Interviewer: The target is a DUF3107 domain-containing protein from Actinomycetes, and the binder is a nanobody.

Target sequence: MEIRIGIQHSPREIVIESEEKADALLERLSGAIADGTPVSLVDDKGRTVLIPGEKVAYAEVSTEEPRRVGFLG

Starting nanobody: EVQLVESGGGLVQPGGSLTLSCAASGFTSPILFMAWYRQAPGKKRELVAGVVLDIIIVYMDSVKGRFTISRDNAKNSVYLQMNSLRAEDTAVYYCAAGYTIDEEDLYWGQGTLVTVSS

The predicted pose of the binder on its target:
Amino acid sequence: MEIRIGIQHSPREIVIESEEKADALLERLSGAIADGTPVSLVDDKGRTVLIPGEKVAYAEVSTEEPRRVGFLG
Amino acid sequence: EVQLVESGGGLVQPGGSLTLSCAASGFTSPILFMAWYRQAPGKKRELVAGVVLDIIIVYMDSVKGRFTISRDNAKNSVYLQMNSLRAEDTAVYYCAAGYTIDEEDLYWGQGTLVTVSS
Repeated sequence: MEIRIGIQHSPREIVIESEEKADALLERLSGAIADGTPVSLVDDKGRTVLIPGEKVAYAEVSTEEPRRVGFLG
Repeated sequence: EVQLVESGGGLVQPGGSLTLSCAASGFTSPILFMAWYRQAPGKKRELVAGVVLDIIIVYMDSVKGRFTISRDNAKNSVYLQMNSLRAEDTAVYYCAAGYTIDEEDLYWGQGTLVTVSS
């Protein structure tokens, strides 16, 4: 599962790769944003990132899906 | 009473586009979560795209880059712009909304059929 997080006043996204179930992640992230509290996530290199919920401008979450059968050119 | 009214489903050729619309009424508090789910025959219902707190946008991987969810708070409406449609996108699409993200606590529309076929 990939999460891209935009931080207020920052042009760069934080990219997180998580093995959490999507519902658990969405509850943690939405709670932190609503309360203005920090959320701890693990990035794609295994580093722990602490993100202030009050500084989140947007987040885009991509969830796992069934595999497709086919070929891409 | 809470009502979710979907529109925009239909038959479309592969590579085509459709826009799904859902208007919500009857909610007594701000809606936390609005989303589109889909269910193909013989499969479990799955989240396609959703918006939480107007800040968090969720897409399933297979639709990312092809589908765009948006929300109009003034109309309590959510939209799904579906581009580059594929046969695998064929399903009944359900609008869902609630005060939580828990699927069991959501209000649901009746569903709108999207068929992608030559």

How do they sit together?

Designer: Every structure and binding effect here is computed, not measured. Numbering runs sequentially along each chain, without an antibody scheme.

The nanobody's CDR2 lies alongside a target strand, pairing backbones with target Ala59, Val61 and Thr63. Binder Leu53, Ile55, Ile56 and Val58 cover a helix face that includes target Leu26, Leu29, Ser30 and Ile33. In CDR3, binder Ile101 and Asp102 lie by target Glu27, while framework Lys64 forms a salt bridge with target Glu2.

Interviewer: Each step changes the nanobody and is compared with the reference, the best design so far. What does Tyr59→Ile do?

Designer: It ranks better and becomes the reference. This CDR2 position keeps its backbone bonds and its contact with target Glu60, and now also touches target Ser62. Binder Lys64 gains a salt bridge to target Glu60, perhaps because removing the ring makes room.

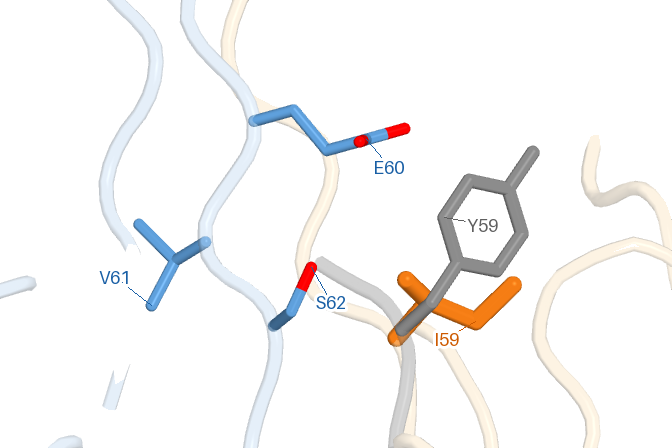
Tyr59→Ile by target Glu60, Val61 and Ser62, with the old side chain gray, the new one orange and target residues blue. Throughout, dashed lines are the polar contacts of just the one model drawn; the discussion ignores those that don't recur across predictions.

Interviewer: And Ile101→Asn?

Designer: Predicted affinity falls sharply. Isoleucine rests against target Leu26 and Glu27, whereas the asparagine variant cannot be placed reliably. A small polar amide is probably a poor cover for that leucine.

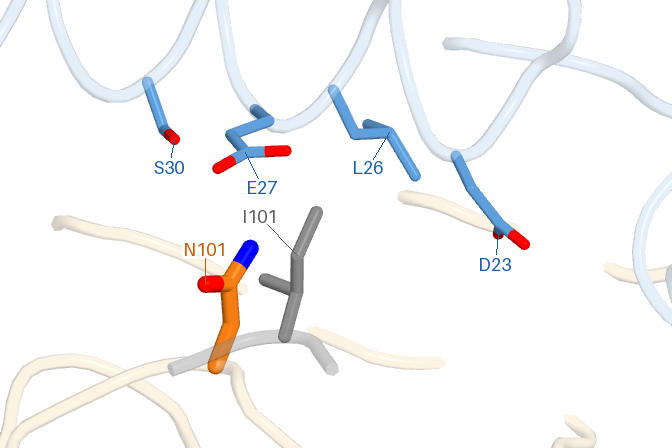
Ile101→Asn near target Asp23, Leu26, Glu27 and Ser30.

Interviewer: What about Ile57→Trp, in CDR2?

Designer: It ranks far worse. Isoleucine bonds through its backbone to target Ala59 and Val61, and with tryptophan no convincing binding arrangement emerges. The change may disturb the strand pairing.

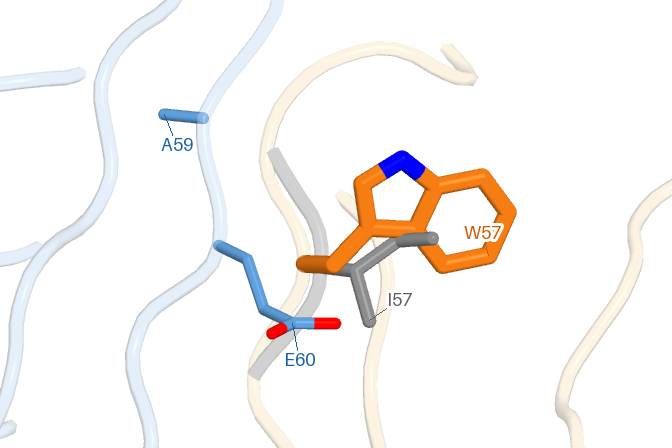
Ile57→Trp laid onto the reference pose, by target Ala59 and Glu60.

Interviewer: How does Ile101→Leu fare?

Designer: It is predicted to be tolerated, without a gain, so Ile101 stays. Leucine covers target Leu26 and Glu27 as isoleucine does, suggesting that a similarly sized aliphatic group can do the same job.

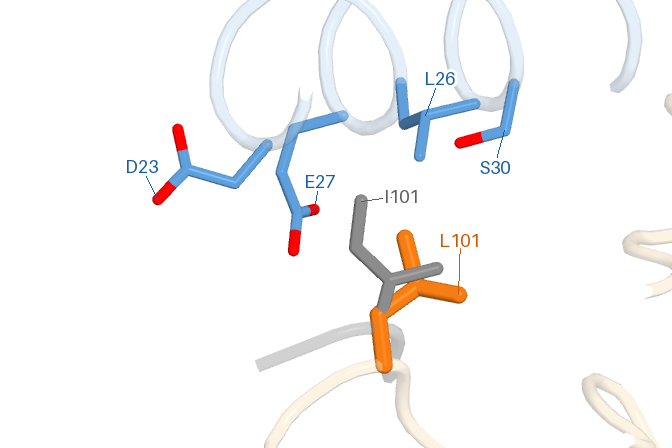
Ile101→Leu near target Asp23, Leu26, Glu27 and Ser30.

Interviewer: Next door, Asp102→Arg?

Designer: Computed binding goes up, and the change is carried forward. Aspartate holds a negative charge near the negative target Glu27. Arginine replaces that likely repulsion with a salt bridge.

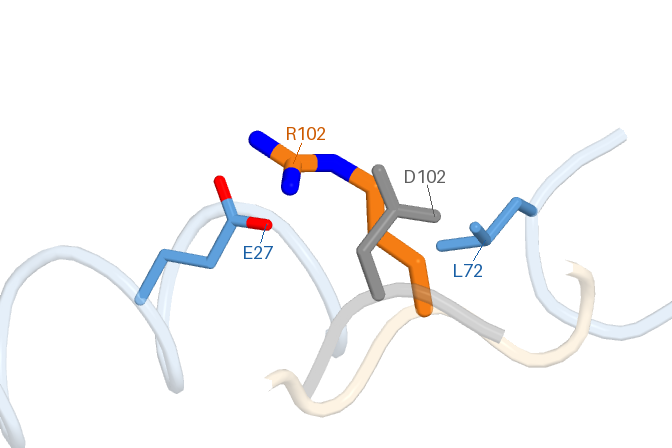
Asp102→Arg with target Glu27 and Leu72.

Interviewer: What happens with Ile56→Val?

Designer: The modelled interface deteriorates. Isoleucine spans target Leu29, Ser30 and Ile33 on the helix and Ala59 on the strand. Valine, one carbon smaller, keeps only the alanine contact and seems too short to reach the helix.

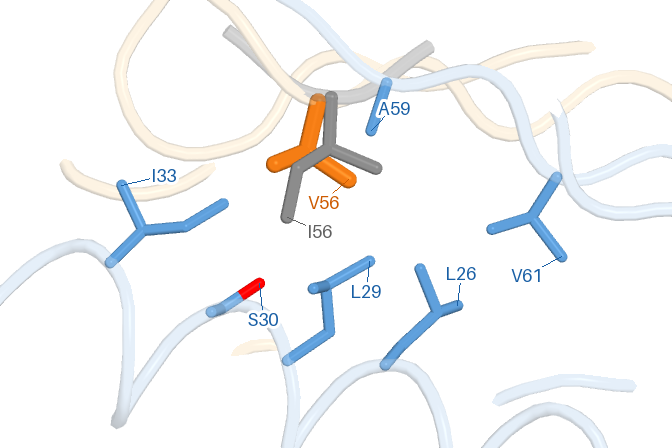
Ile56→Val among target Leu29, Ser30, Ile33 and Ala59.

Interviewer: And Leu32→Lys, in CDR1?

Designer: Predicted affinity rises, so Lys32 joins the reference. Leucine has no consistent contact with the target, but lysine hydrogen-bonds to target Ser30. Its length and polar tip apparently suit that hydroxyl, although binder Leu53 loses contact with target Ile33.

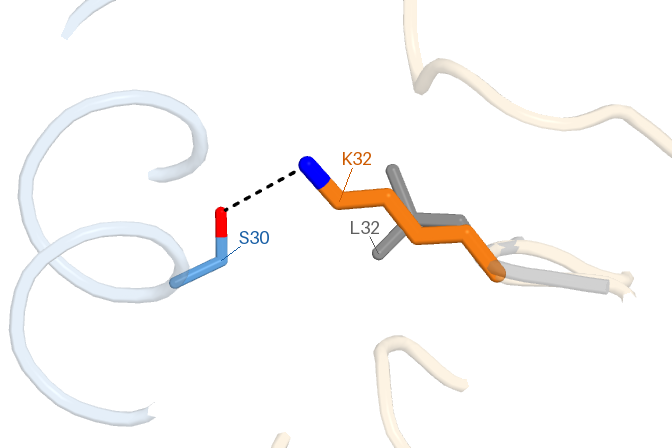
Leu32→Lys beside target Ser30.

Interviewer: What does Val58→Glu do?

Designer: It is predicted to be severely damaging. Valine sits against target Leu26, and the glutamate variant has no dependable placement. Burying a charge against that hydrophobic residue would probably be costly.

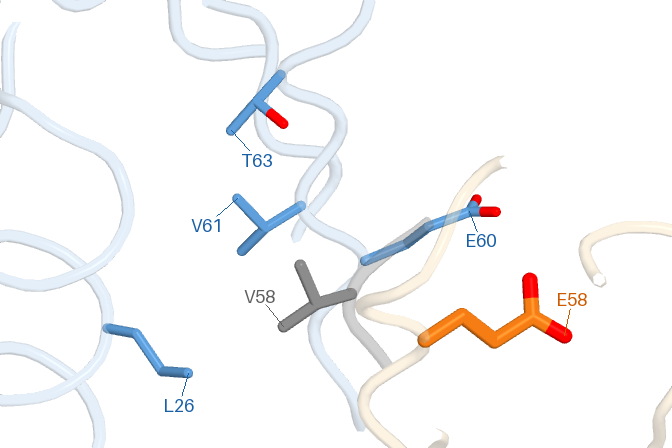
Val58→Glu near target Leu26, Glu60, Val61 and Thr63.

Interviewer: How about Ile101→Tyr?

Designer: Computed binding goes down steeply. Tyrosine keeps isoleucine's contacts with target Asp23, Leu26 and Glu27 and even adds hydrogen bonds. However, binder Lys32 loses its bond to target Ser30, and binder Arg102 its bridge to target Glu27. The ring may gain its contacts at its neighbours' expense.

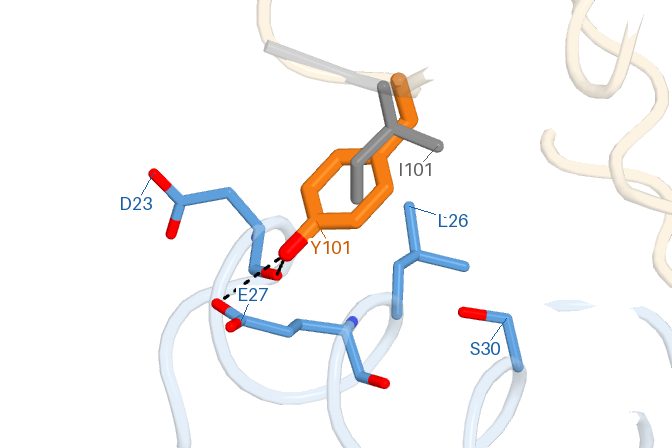
Ile101→Tyr near target Asp23, Leu26, Glu27 and Ser30.

Interviewer: And Val58→Leu?

Designer: This step ranks far worse. Leucine retains the contact with target Leu26 and adds target Val61, so the contacts alone don't explain the drop. Possibly the space between helix and strand is too tight for an extra carbon.

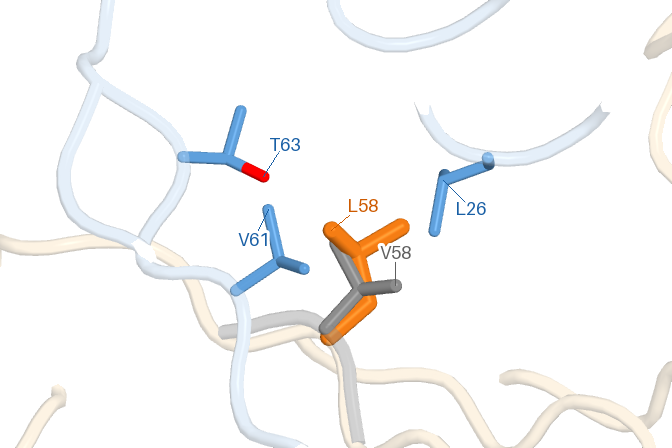
Val58→Leu by target Leu26, Val61 and Thr63.

Interviewer: At the same position, Val58→Tyr?

Designer: Predicted affinity falls a long way. Valine's fit against target Leu26 gives way to an uncertain arrangement. Glutamate, leucine and tyrosine differ chemically but are all larger than valine, which suggests a size limit.

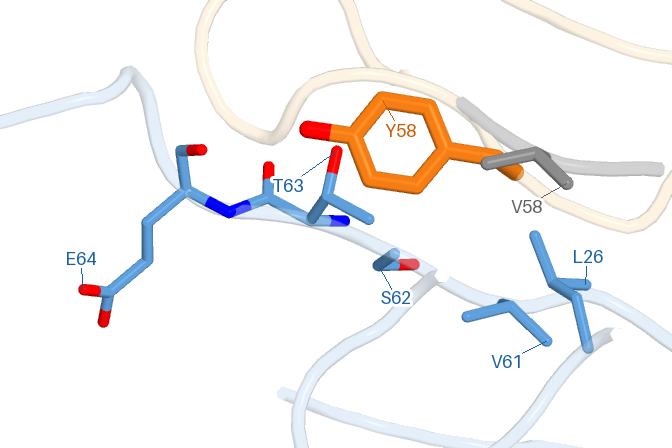
Val58→Tyr laid onto the reference pose, near target Leu26, Val61 and Thr63.

Interviewer: What comes of Ile57→Arg?

Designer: Computed binding is about level, and the reference stands. Arginine preserves the backbone bonds to target Ala59 and Val61. Neither side chain makes a steady target contact, which may be why the charge matters little.

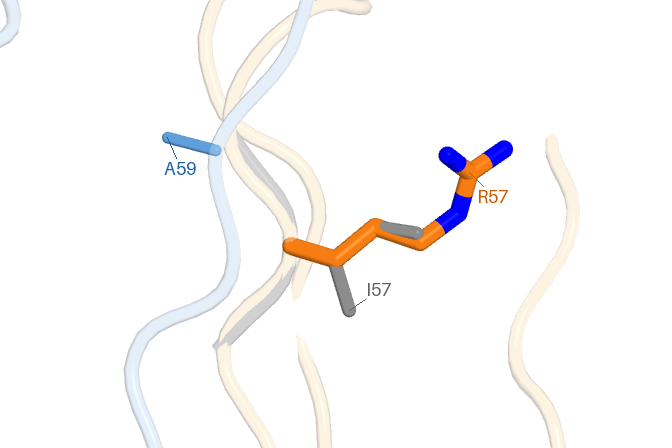
Ile57→Arg beside target Ala59.

Interviewer: And Ile55→Trp?

Designer: The modelled interface deteriorates badly. Tryptophan still touches target Ile33 and keeps the backbone bond to target Ala59, but loses isoleucine's contact with target Tyr58. Further away, binder Lys32 replaces Arg102 as the partner of target Glu27, so the bulky ring may shift how the nanobody sits.

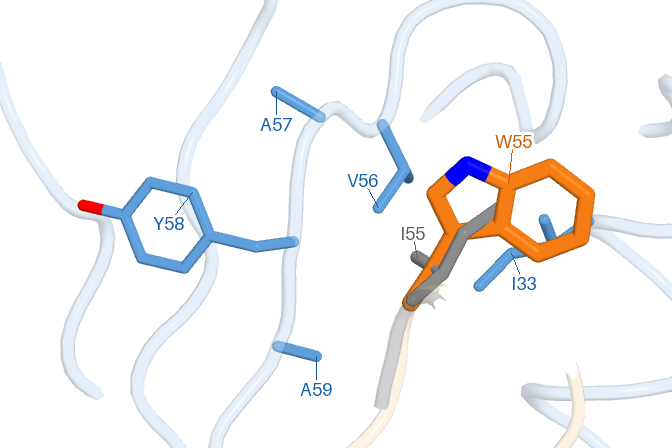
Ile55→Trp among target Ile33, Tyr58 and Ala59.

Interviewer: What about Leu53→Tyr?

Designer: That ranks worse. Tyrosine stays against target Ser30 and also reaches target Ala34. But binder Ile101 loses target Asp23, and target Glu27 again switches from binder Arg102 to Lys32. Fitting the ring may unsettle CDR3 along the helix.

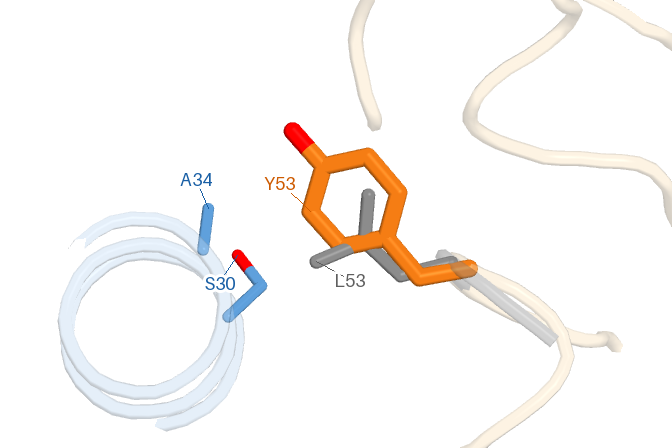
Leu53→Tyr by target Ser30 and Ala34.

Interviewer: How does Ile57→Thr compare?

Designer: It ranks about the same, so Ile57 remains. The backbone bonds to target Ala59 and Val61 persist, consistent with threonine sitting comfortably in strands.

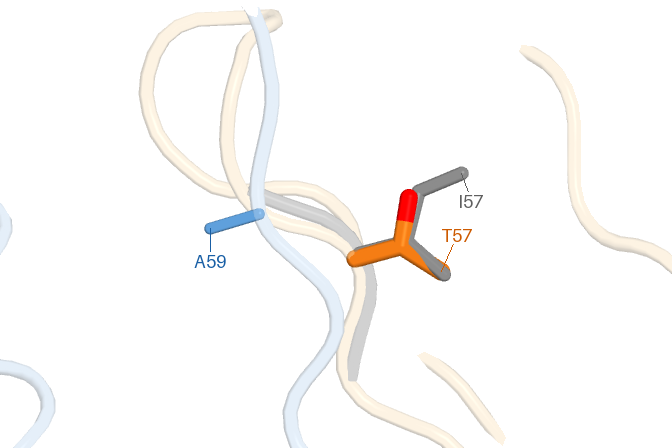
Ile57→Thr beside target Ala59.

Interviewer: And Ile57→Leu?

Designer: The change is predicted to be highly damaging. Where isoleucine pairs with the target strand, leucine yields no trustworthy binding geometry. Since arginine and threonine are tolerated, neither size nor branching alone accounts for this, and the contacts leave it unexplained.

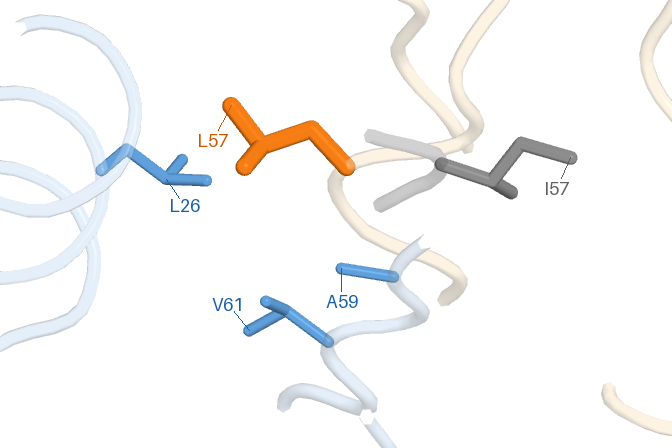
Ile57→Leu laid onto the reference pose, near target Leu26, Ala59 and Val61.

Interviewer: What does Ile56→Val do now that the binder carries Lys32?

Designer: Computed binding goes down again. Valine keeps target Ala59 but gives up Leu29, Ser30 and Ile33 on the target helix. Binder Lys32 also trades target Ser30 for Glu27, and apparently cannot make up for the missing packing.

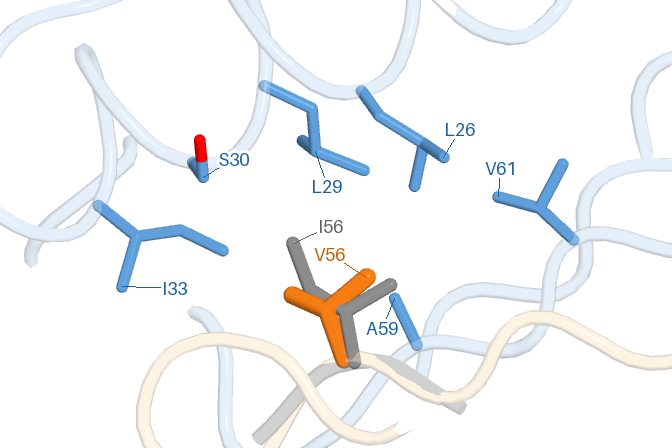
Ile56→Val among target Leu29, Ser30, Ile33 and Ala59.

Interviewer: And Arg102→Asn?

Designer: Predicted affinity falls. Arginine's salt bridge to target Glu27 dwindles to a glancing contact, though binder Lys32 picks up that glutamate. This suggests that a long, positive side chain here does more than just remove repulsion.

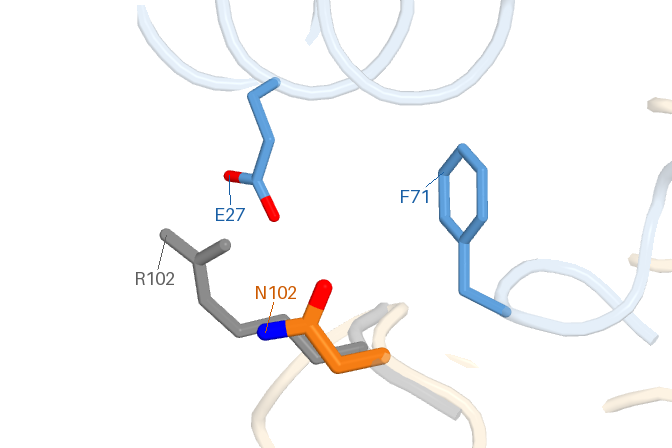
Arg102→Asn with target Glu27 and Phe71.

Interviewer: Which design is best overall?

Designer: The one carrying Leu32→Lys/Tyr59→Ile/Asp102→Arg. It ranks far better than the start, and its interface is predicted with confidence.

Its sequence: EVQLVESGGGLVQPGGSLTLSCAASGFTSPIKFMAWYRQAPGKKRELVAGVVLDIIIVIMDSVKGRFTISRDNAKNSVYLQMNSLRAEDTAVYYCAAGYTIREEDLYWGQGTLVTVSS

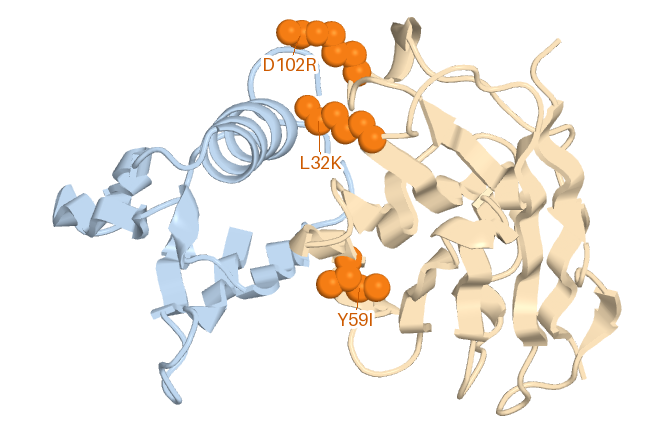
The whole final complex, target pale blue and nanobody pale orange, with side chains that differ from the start as orange spheres.

Interviewer: So what does this target want from a binder?

Designer: The predictions favor a CDR2 strand paired with the backbone of target Ala59, Val61 and Thr63, and closely fitted aliphatic side chains against the helix. On the binder, that means Leu53, Ile55, Ile56 for its reach, a compact Val58, and isoleucine or leucine at 101. Along the strand, binder position 59 prefers isoleucine to tyrosine, while 57 accepts isoleucine, threonine or arginine but not leucine or tryptophan.

Around that core, they favor long, positive side chains: binder Lys32 for target Ser30, and binder Arg102 for target Glu27. They disfavor aromatic rings at binder positions 53, 55 and 101, shortening 56, enlarging 58, asparagine at 101 or 102, and a negative charge facing target Glu27.